A minibinder against a Spirochaetales lipoate–protein ligase

The binder covered a patch of strands and loops, bordered by an acidic stretch of helix, on a lipoate–protein ligase from Spirochaetales. The patch offered both hydrophobic side chains and backbone groups free to form hydrogen bonds.

Target sequence, possibly a single domain of the protein: MMLQGVGKPSGCKLIRFTAVLEGQVIKEIQIRGDFFAIPEEVFEALEASLCGTSLDALEERFAQLARELDLALQGISGSGLAELVQTAYREGQTNNDTM

Starting binder sequence: SNRVARFLRELEQGPSDEELIRASQEFFGGDPEIMALFREAERKGVSARKLAAFLGSFYRQFARKLKEAGQEENADEEEFSEIMRIMFERFLNQ

The predicted pose of the binder on its target:
């Protein structure tokens, strides 16, 4: 299932994401936006490490990875990203018309 | 001319770690909070290589966001300095 969204969660800059889900489990995610993440290659490693994360665990897993990898962030948080992704998922479930 | 835009363009010349740090200190010389962060990096023994890597990553990301927004010549210096202060503090407190 392909999922995408854009928004500005509370306390965050504009975040854009695309994800491949299997059920409610992330298989792949790309996170872009107006936030800053240093080092950039470490943020890419964080993105890759989100594979296997359920949407319910996304907030805590993001925060844990950012801490463990010593990633400096401004304008993005695990709670903001999780809210954005979960909202897009719920809207995709309710707006999915089969034609 | 936009001071941030000129600064970022000059950095495309590929300065050494020491040159990048010096240019950064010259650019931010009028910002006492940022200059205090440079002094704290020195006090903590942050290597020139690690400090330059941080600075380069920040400048690259800021420049990319400006380019994507079509605002390469309209950079907001207050925003540039504010985000630098935030990121530099977080870099030092890891």
């Amino acid at each position: 299932m392909m999922l995408q969204g854009v928004g500005k969660p509370s306390g965050c800059k504009l975040i854009r994401f695309t994800a491949v889900l299997e059920g409610q489990v992330i298989k792949e995610i790309q996170i872009r936006g107006d936030f800053f993440a240093i080092p950039e290659e470490v943020f890419e490693a964080l993105e890759a490490s989100l594979c296997g994360t359920s949407l319910d665990a996304l907030e805590e897993r993001f925060a844990q990875l950012a801490r463990e990898l010593d990633l400096a962030l401004q304008g993005i948080s695990g709670s903001g990203l999780a809210e954005l992704v979960q909202t897009a998922y719920r809207e995709g479930q309710t707006n999915n018309d089969t034609m | 001319s936009n001071r941030v835009a000129r600064f970022l363009r000059e950095l495309e010349q590929g300065p050494s770690d020491e040159e990048l740090i010096r240019a950064s200190q010259e650019f931010f010389g009028g910002d006492p909070e940022i200059m205090a962060l440079f002094r704290e990096a020195e006090r903590k023994g942050v290597s020139a290589r690690k400090l330059a890597a941080f600075l380069g990553s920040f400048y690259r990301q800021f420049a990319r966001k400006l380019k994507e927004a079509g605002q390469e010549e309209n950079a907001d210096e207050e925003e540039f300095s504010e985000i630098m202060r935030i990121m530099f503090e977080r870099f030092l407190n890891q």

All structures and binding changes described here were predicted by computation, not observed.

At the start, binder helix 4 lay along the target segment from D34 to E40. Binder helix 5 shared target F36 and I38 with it and reached across to the target strand from A72 to Q74, while the binder's terminal Q94 met target D70. Each variant was built on the best design so far and compared with it, and substitutions were carried forward only where stated.

1. With I83→Y, predicted binding deteriorated relative to the starting design. Binder I83, in helix 5, had rested against target F36. The tyrosine variant could not be placed on the target with confidence, so its contacts were unknown, but a larger, rigid ring may have been hard to fit beside that phenylalanine.

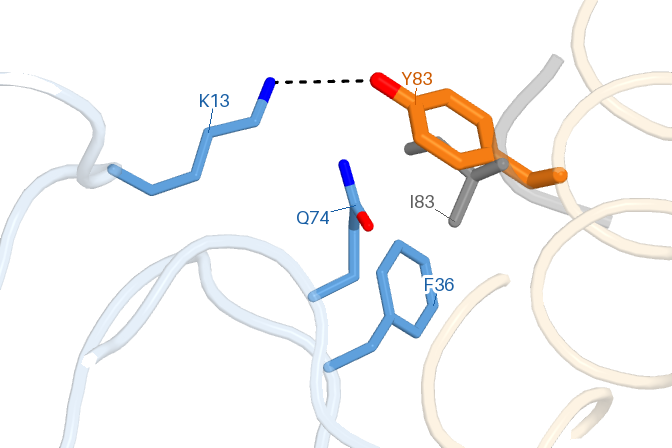
I83→Y is shown with the old side chain in gray, the new one in orange, and target K13, F36 and Q74 in blue. In every panel, a dashed line is a polar contact in that particular model; only those that persist from model to model count as bonds in the text.

2. The binder carrying F91→M was predicted to bind about as well as the starting design. Neither side chain at this helix 5 position made a lasting contact with the target, which probably explained why one hydrophobic residue could stand in for another. F91 was retained.

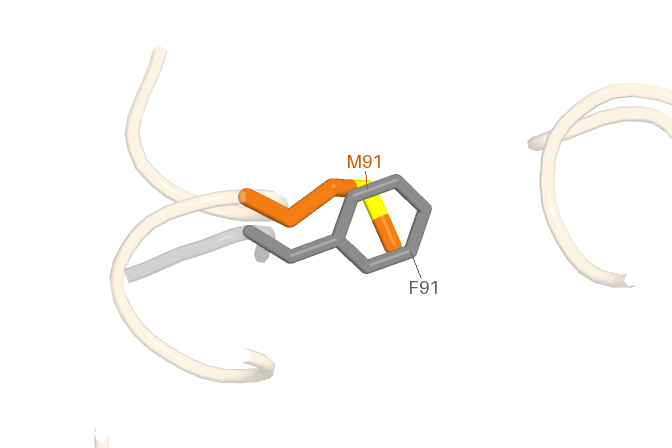
F91→M is shown with no target residue near enough to draw.

3. F54→L gave a looser binder than the starting design in the prediction. Binder F54, in helix 4, had lain against target I38, and no reliable complex emerged with leucine. Since leucine is also hydrophobic, the reach or flat face of the ring seemed to matter.

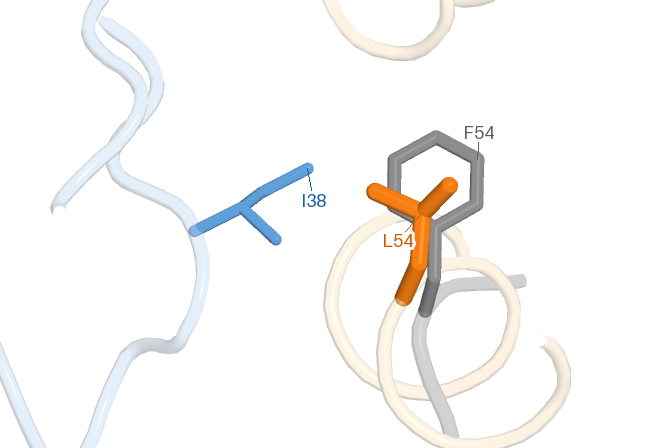
F54→L is shown beside target I38.

4. K65→E was expected to lower affinity for the target. From helix 4, binder K65 had touched target D34 and F36 and hydrogen-bonded to the backbone of F35. The variant's binding position was uncertain. Glutamate cannot donate such a bond and would bring negative charge toward target D34, either of which could have accounted for the loss.

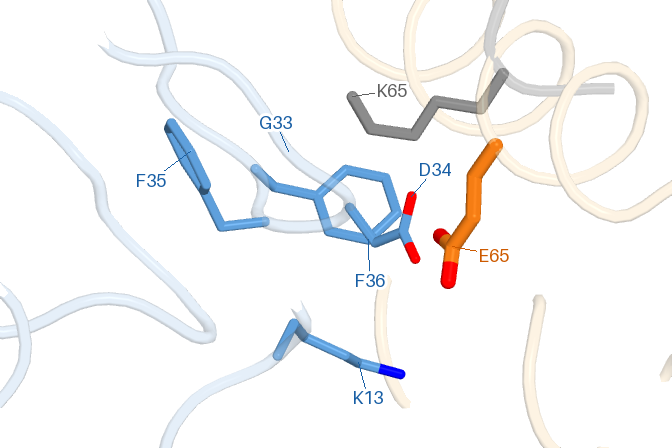
K65→E is shown with target K13, G33, D34, F35 and F36.

5. S57→D greatly enhanced predicted binding. Binder S57, in helix 4, had touched only target I38. Aspartate kept that contact, reached target P39 and hydrogen-bonded to the backbone of E40. Backbone amides at the start of a helix are good partners for a carboxylate, and this bond plausibly outweighed the repulsion from target E40 and E41 nearby. The variant became the best design so far, and D57 was carried forward.

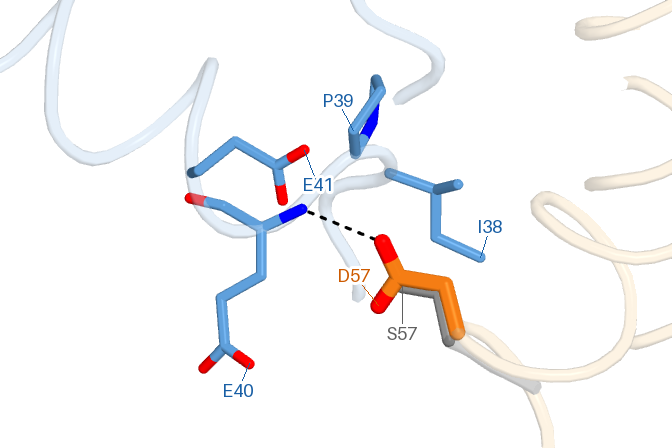
S57→D is shown with target I38, P39, E40 and E41.

6. With D57→Y/I86→N, computed binding deteriorated sharply relative to the best design so far. Binder D57 had bonded to the backbone of target E40, and I86, in helix 5, had leaned on target Q74. No trustworthy arrangement was found for the variant. A bulky ring at the first site or lost hydrophobic surface at the second could have been responsible.

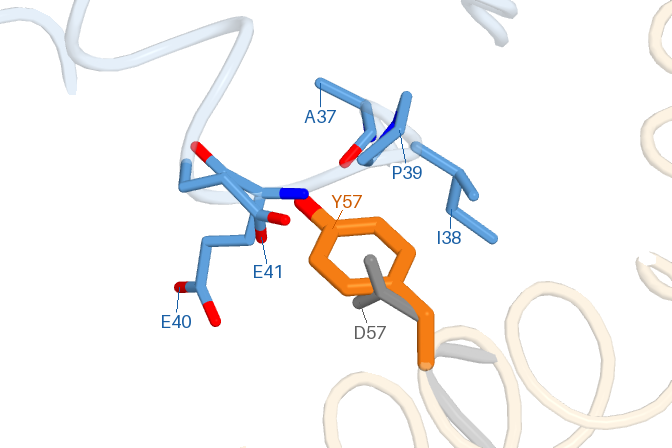
D57→Y is shown with target A37, I38, P39, E40 and E41, with the variant laid onto the earlier design's pose.

7. The F62→M binder was predicted to hold the target more loosely. Both phenylalanine and methionine at this helix 4 position contacted target F36, so the contacts alone did not explain the difference. Perhaps a flexible chain was a poor replacement for one aromatic ring lying against another.

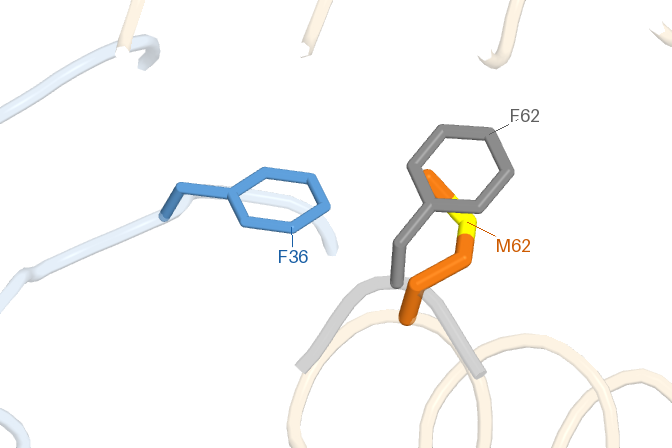
F62→M is shown beside target F36.

8. F58→N produced a far looser binder, as modelled, than the best design so far. Binder F58, in helix 4, had spanned target F36 and I38, and the asparagine variant had no well-defined place on the target. A small polar amide was presumably ill suited to covering those hydrophobic side chains.

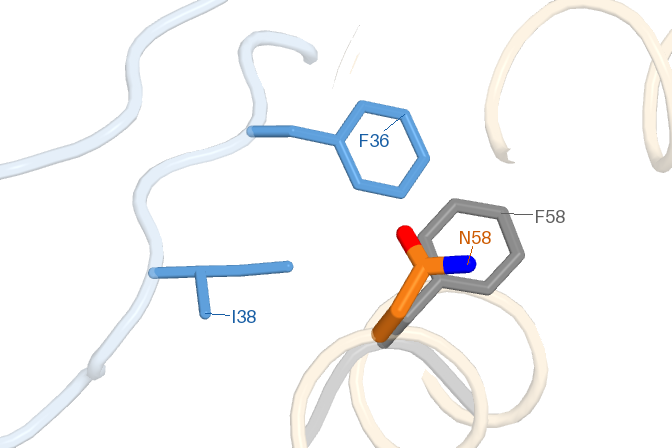
F58→N is shown with target F36 and I38.

9. F58→W/Q61→L was expected to lower affinity substantially. In helix 4, binder F58 had covered target F36 and I38, while Q61 had touched F36 and hydrogen-bonded to the backbone of target A37. The new contacts could not be assigned. Tryptophan may have been too large, and a leucine side chain cannot make the hydrogen bond, but the two effects were not separated.

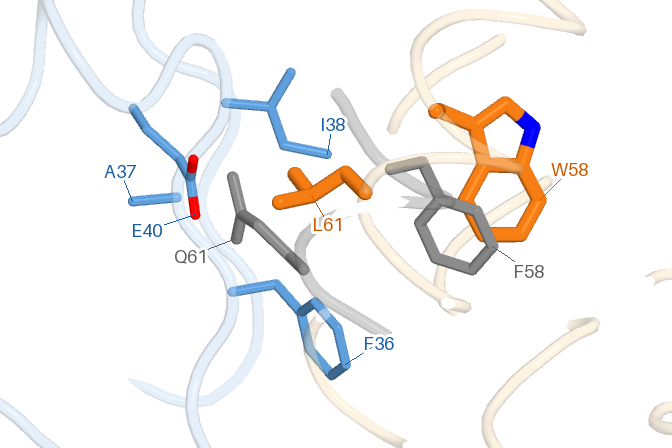
F58→W/Q61→L is shown with target F36, A37, I38 and E40.

10. I83→W greatly diminished predicted binding. The isoleucine's contact with target F36 gave way to a complex too uncertain to interpret. Together with the tyrosine result, this suggested that binder position 83 had room for a compact aliphatic side chain and accommodated large rings poorly.

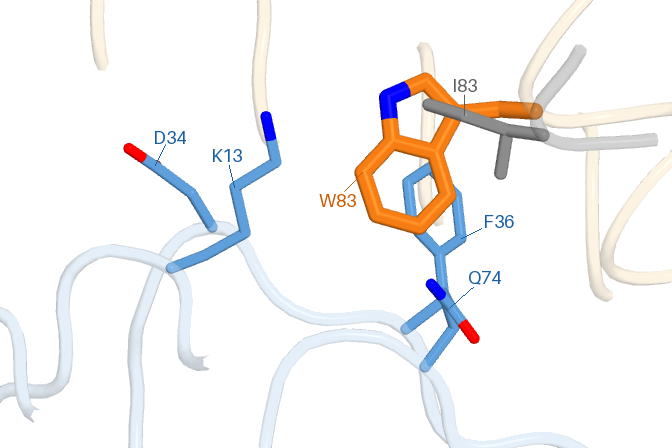
I83→W is shown with target K13, D34, F36 and Q74.

11. With R64→H, modelled binding deteriorated. Binder R64, in helix 4, had formed a salt bridge with target E40, whereas histidine made no persistent contact with the target. Being shorter and mostly uncharged at neutral pH, it probably lacked both the reach and the charge to pair with the glutamate.

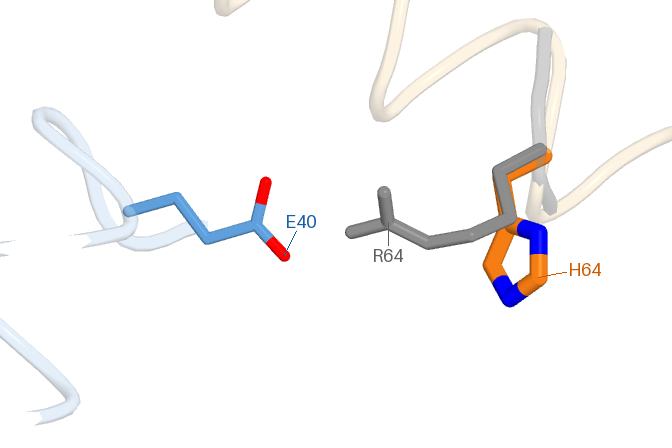
R64→H is shown beside target E40.

12. The D57→L/R64→L binder was predicted to bind far more loosely than the best design so far. Both replaced residues had engaged target E40, the aspartate through its backbone and the arginine through its carboxylate. The variant could not be positioned reliably. Leucine can make neither interaction, so losing both was a likely cause, although each substitution's share was unknown.

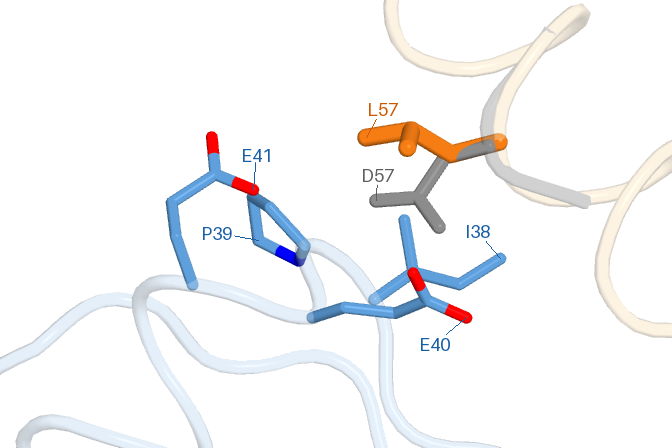
D57→L is shown with target I38, P39, E40 and E41.

13. F62→Y gave a binder computed to be about as tight as the best design so far. Tyrosine sat against target F36 as phenylalanine had. Set beside the methionine result, this pointed to a preference for an aromatic ring at binder position 62, with the hydroxyl making little difference. F62 stayed in place.

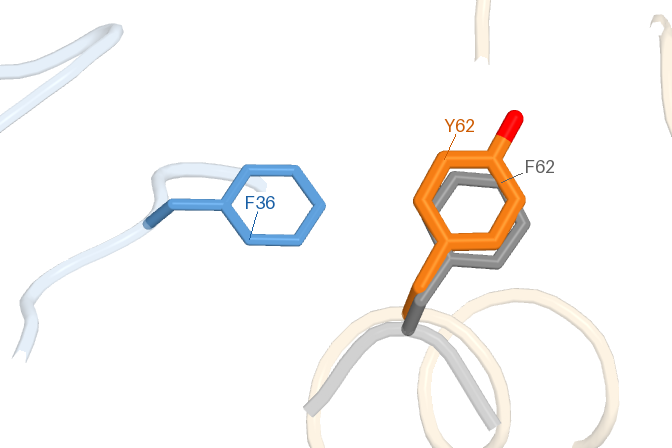
F62→Y is shown beside target F36.

14. D57→M was expected to reduce affinity. Methionine preserved the contacts with target I38 and P39 and removed the negative charge near E40 and E41, but it lost the hydrogen bond to the E40 backbone. Binder Q61 gained a hydrogen bond to target E40, apparently without making up the difference. This supported the idea that the backbone bond was worth more than relief from repulsion.

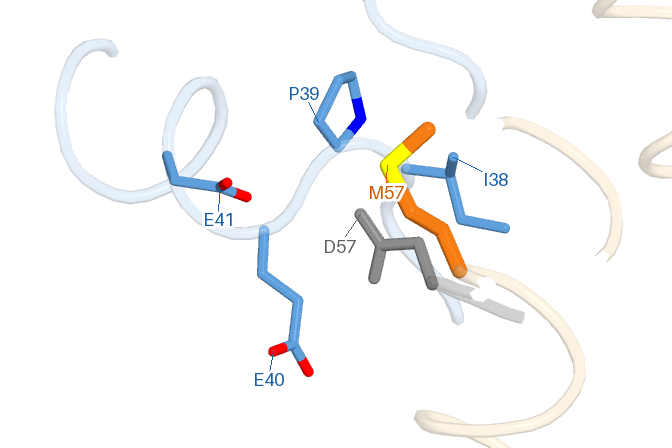
D57→M is shown with target I38, P39, E40 and E41.

15. R90→A left predicted binding essentially unaffected. Binder R90, in helix 5, had touched target L73 and hydrogen-bonded to its backbone, while alanine contacted target A72 instead. Either the long, flexible arginine contributed little overall or the new contact compensated for it. The alanine was not carried forward.

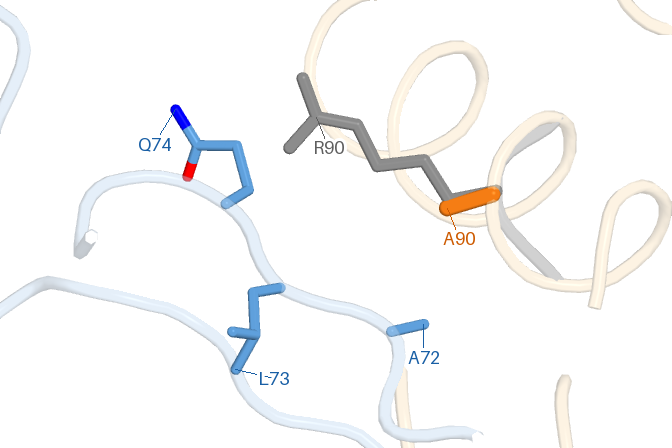
R90→A is shown with target A72, L73 and Q74.

16. With R90→Q, predicted binding improved on the best design so far. Glutamine combined the bond to the target L73 backbone, seen with arginine, and the contact with target A72, seen with alanine. Binder I83 also gained a contact with target Q74, and binder M87 one with target A37. The shorter, neutral side chain may have let helix 5 settle more snugly while keeping the bond. Q90 was carried forward alongside D57.

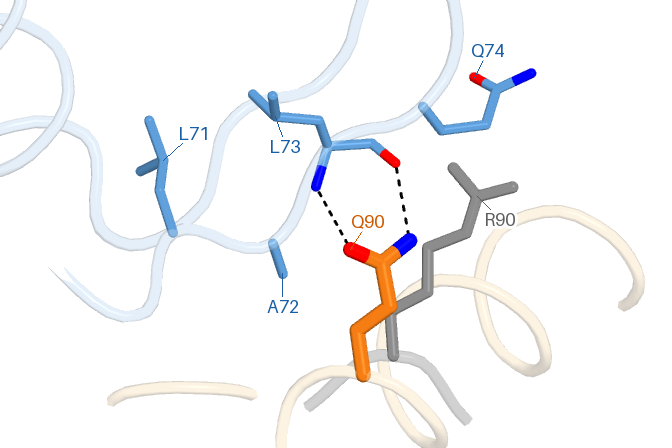
R90→Q is shown with target L71, A72, L73 and Q74.

17. The Q13→D binder was predicted to bind much like the best design so far. This position lay in binder helix 1, where neither residue consistently touched the target, so the added charge seemed to matter little. Q13 was kept.

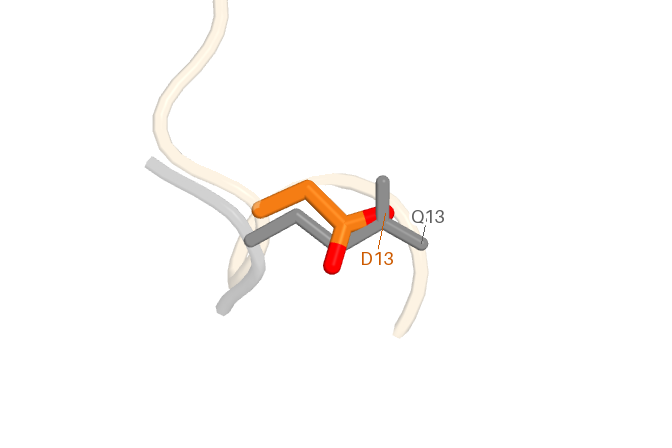
Q13→D is shown with no target residue close enough to include.

18. E12→F/D57→S yielded a looser binder in the calculation. Binder position 12, in helix 1, had no stable target contact before or after. Serine at 57 still touched target I38 but gave up the bond to the E40 backbone. That reversal was the likelier cause, given the direct comparison of serine and aspartate in variant 5, though an effect of E12→F could not be excluded.

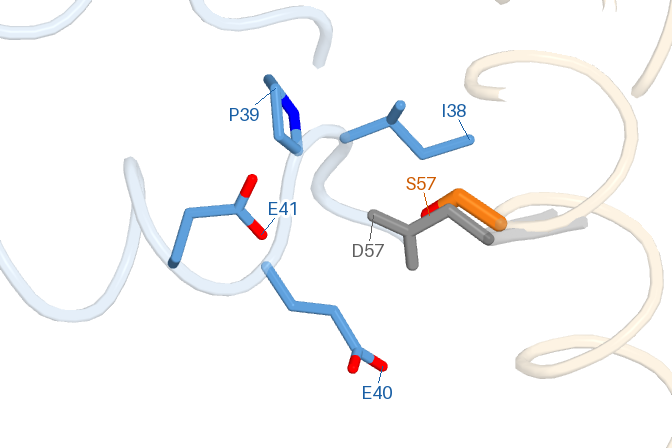
D57→S is shown with target I38, P39, E40 and E41.

19. D57→Q/M87→L was expected to raise affinity. Binder Q57 kept the contact with target I38 and the bond to the E40 backbone, added a contact with P39, and hydrogen-bonded to E41, all without aspartate's repelling charge. In helix 5, binder L87 retained methionine's contacts with target F36, A72, L73 and Q74 but lost A37 and I38. Binder F58 also lost touch with I38. The glutamine offered the more obvious chemical explanation, but neither substitution was tried alone, so the gain belonged to the pair. Both were kept.

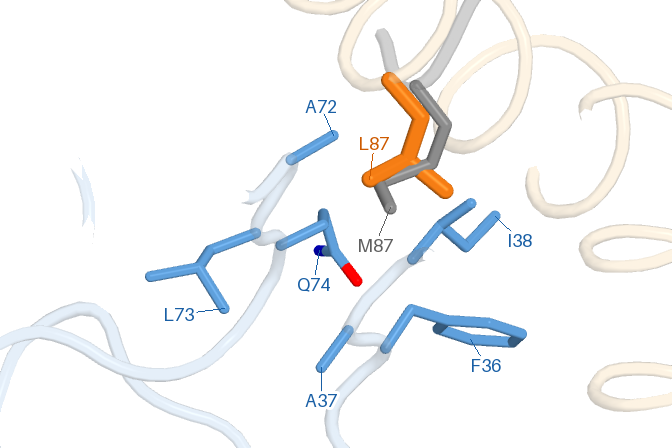
M87→L is shown with target F36, A37, I38, A72, L73 and Q74.

The best design overall was variant 19, which differed from the start by S57→Q/M87→L/R90→Q. It was predicted to bind far better than the starting design, and its interface was modelled with confidence.

Final binder sequence: SNRVARFLRELEQGPSDEELIRASQEFFGGDPEIMALFREAERKGVSARKLAAFLGQFYRQFARKLKEAGQEENADEEEFSEIMRILFEQFLNQ

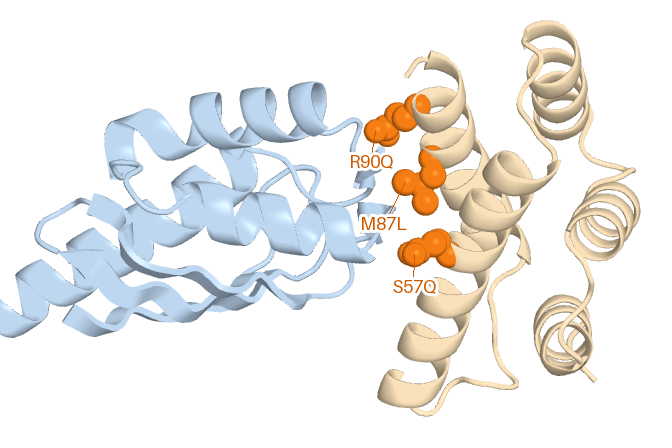
The final complex is shown with the target in pale blue, the binder in pale orange, and the side chains from S57→Q/M87→L/R90→Q as orange spheres.

Taken together, the predictions favored a closely fitted hydrophobic cover over target F36 and I38. Binder F54 met I38, while F58, F62, I83 and L87 gathered around F36. Phenylalanine was preferred at 54 and 58, either phenylalanine or tyrosine served at 62, and isoleucine outperformed large rings at 83.

Around that center, they favored polar side chains able to bond to the target backbone. Binder position 57 did best with aspartate or, alongside L87, glutamine, both of which reached the backbone of target E40. Position 90 did best with glutamine against target A72 and L73. Long, positive side chains suited the acidic margins, with binder R64 pairing with target E40 and binder K65 lying beside D34 while bonding to the G33 and F35 backbone. Binder Q61 and Q94 added backbone bonds to target A37 and D70, binder I86 touched Q74, and binder E79 formed a salt bridge with K13, though none of these was varied alone.

The predictions argued against shrinking the binder's aromatic residues at 54, 58 or 62, putting a bulky ring at 83, replacing the positive residues at 64 or 65, and leaving position 57 without a side chain that could hydrogen-bond to the target backbone.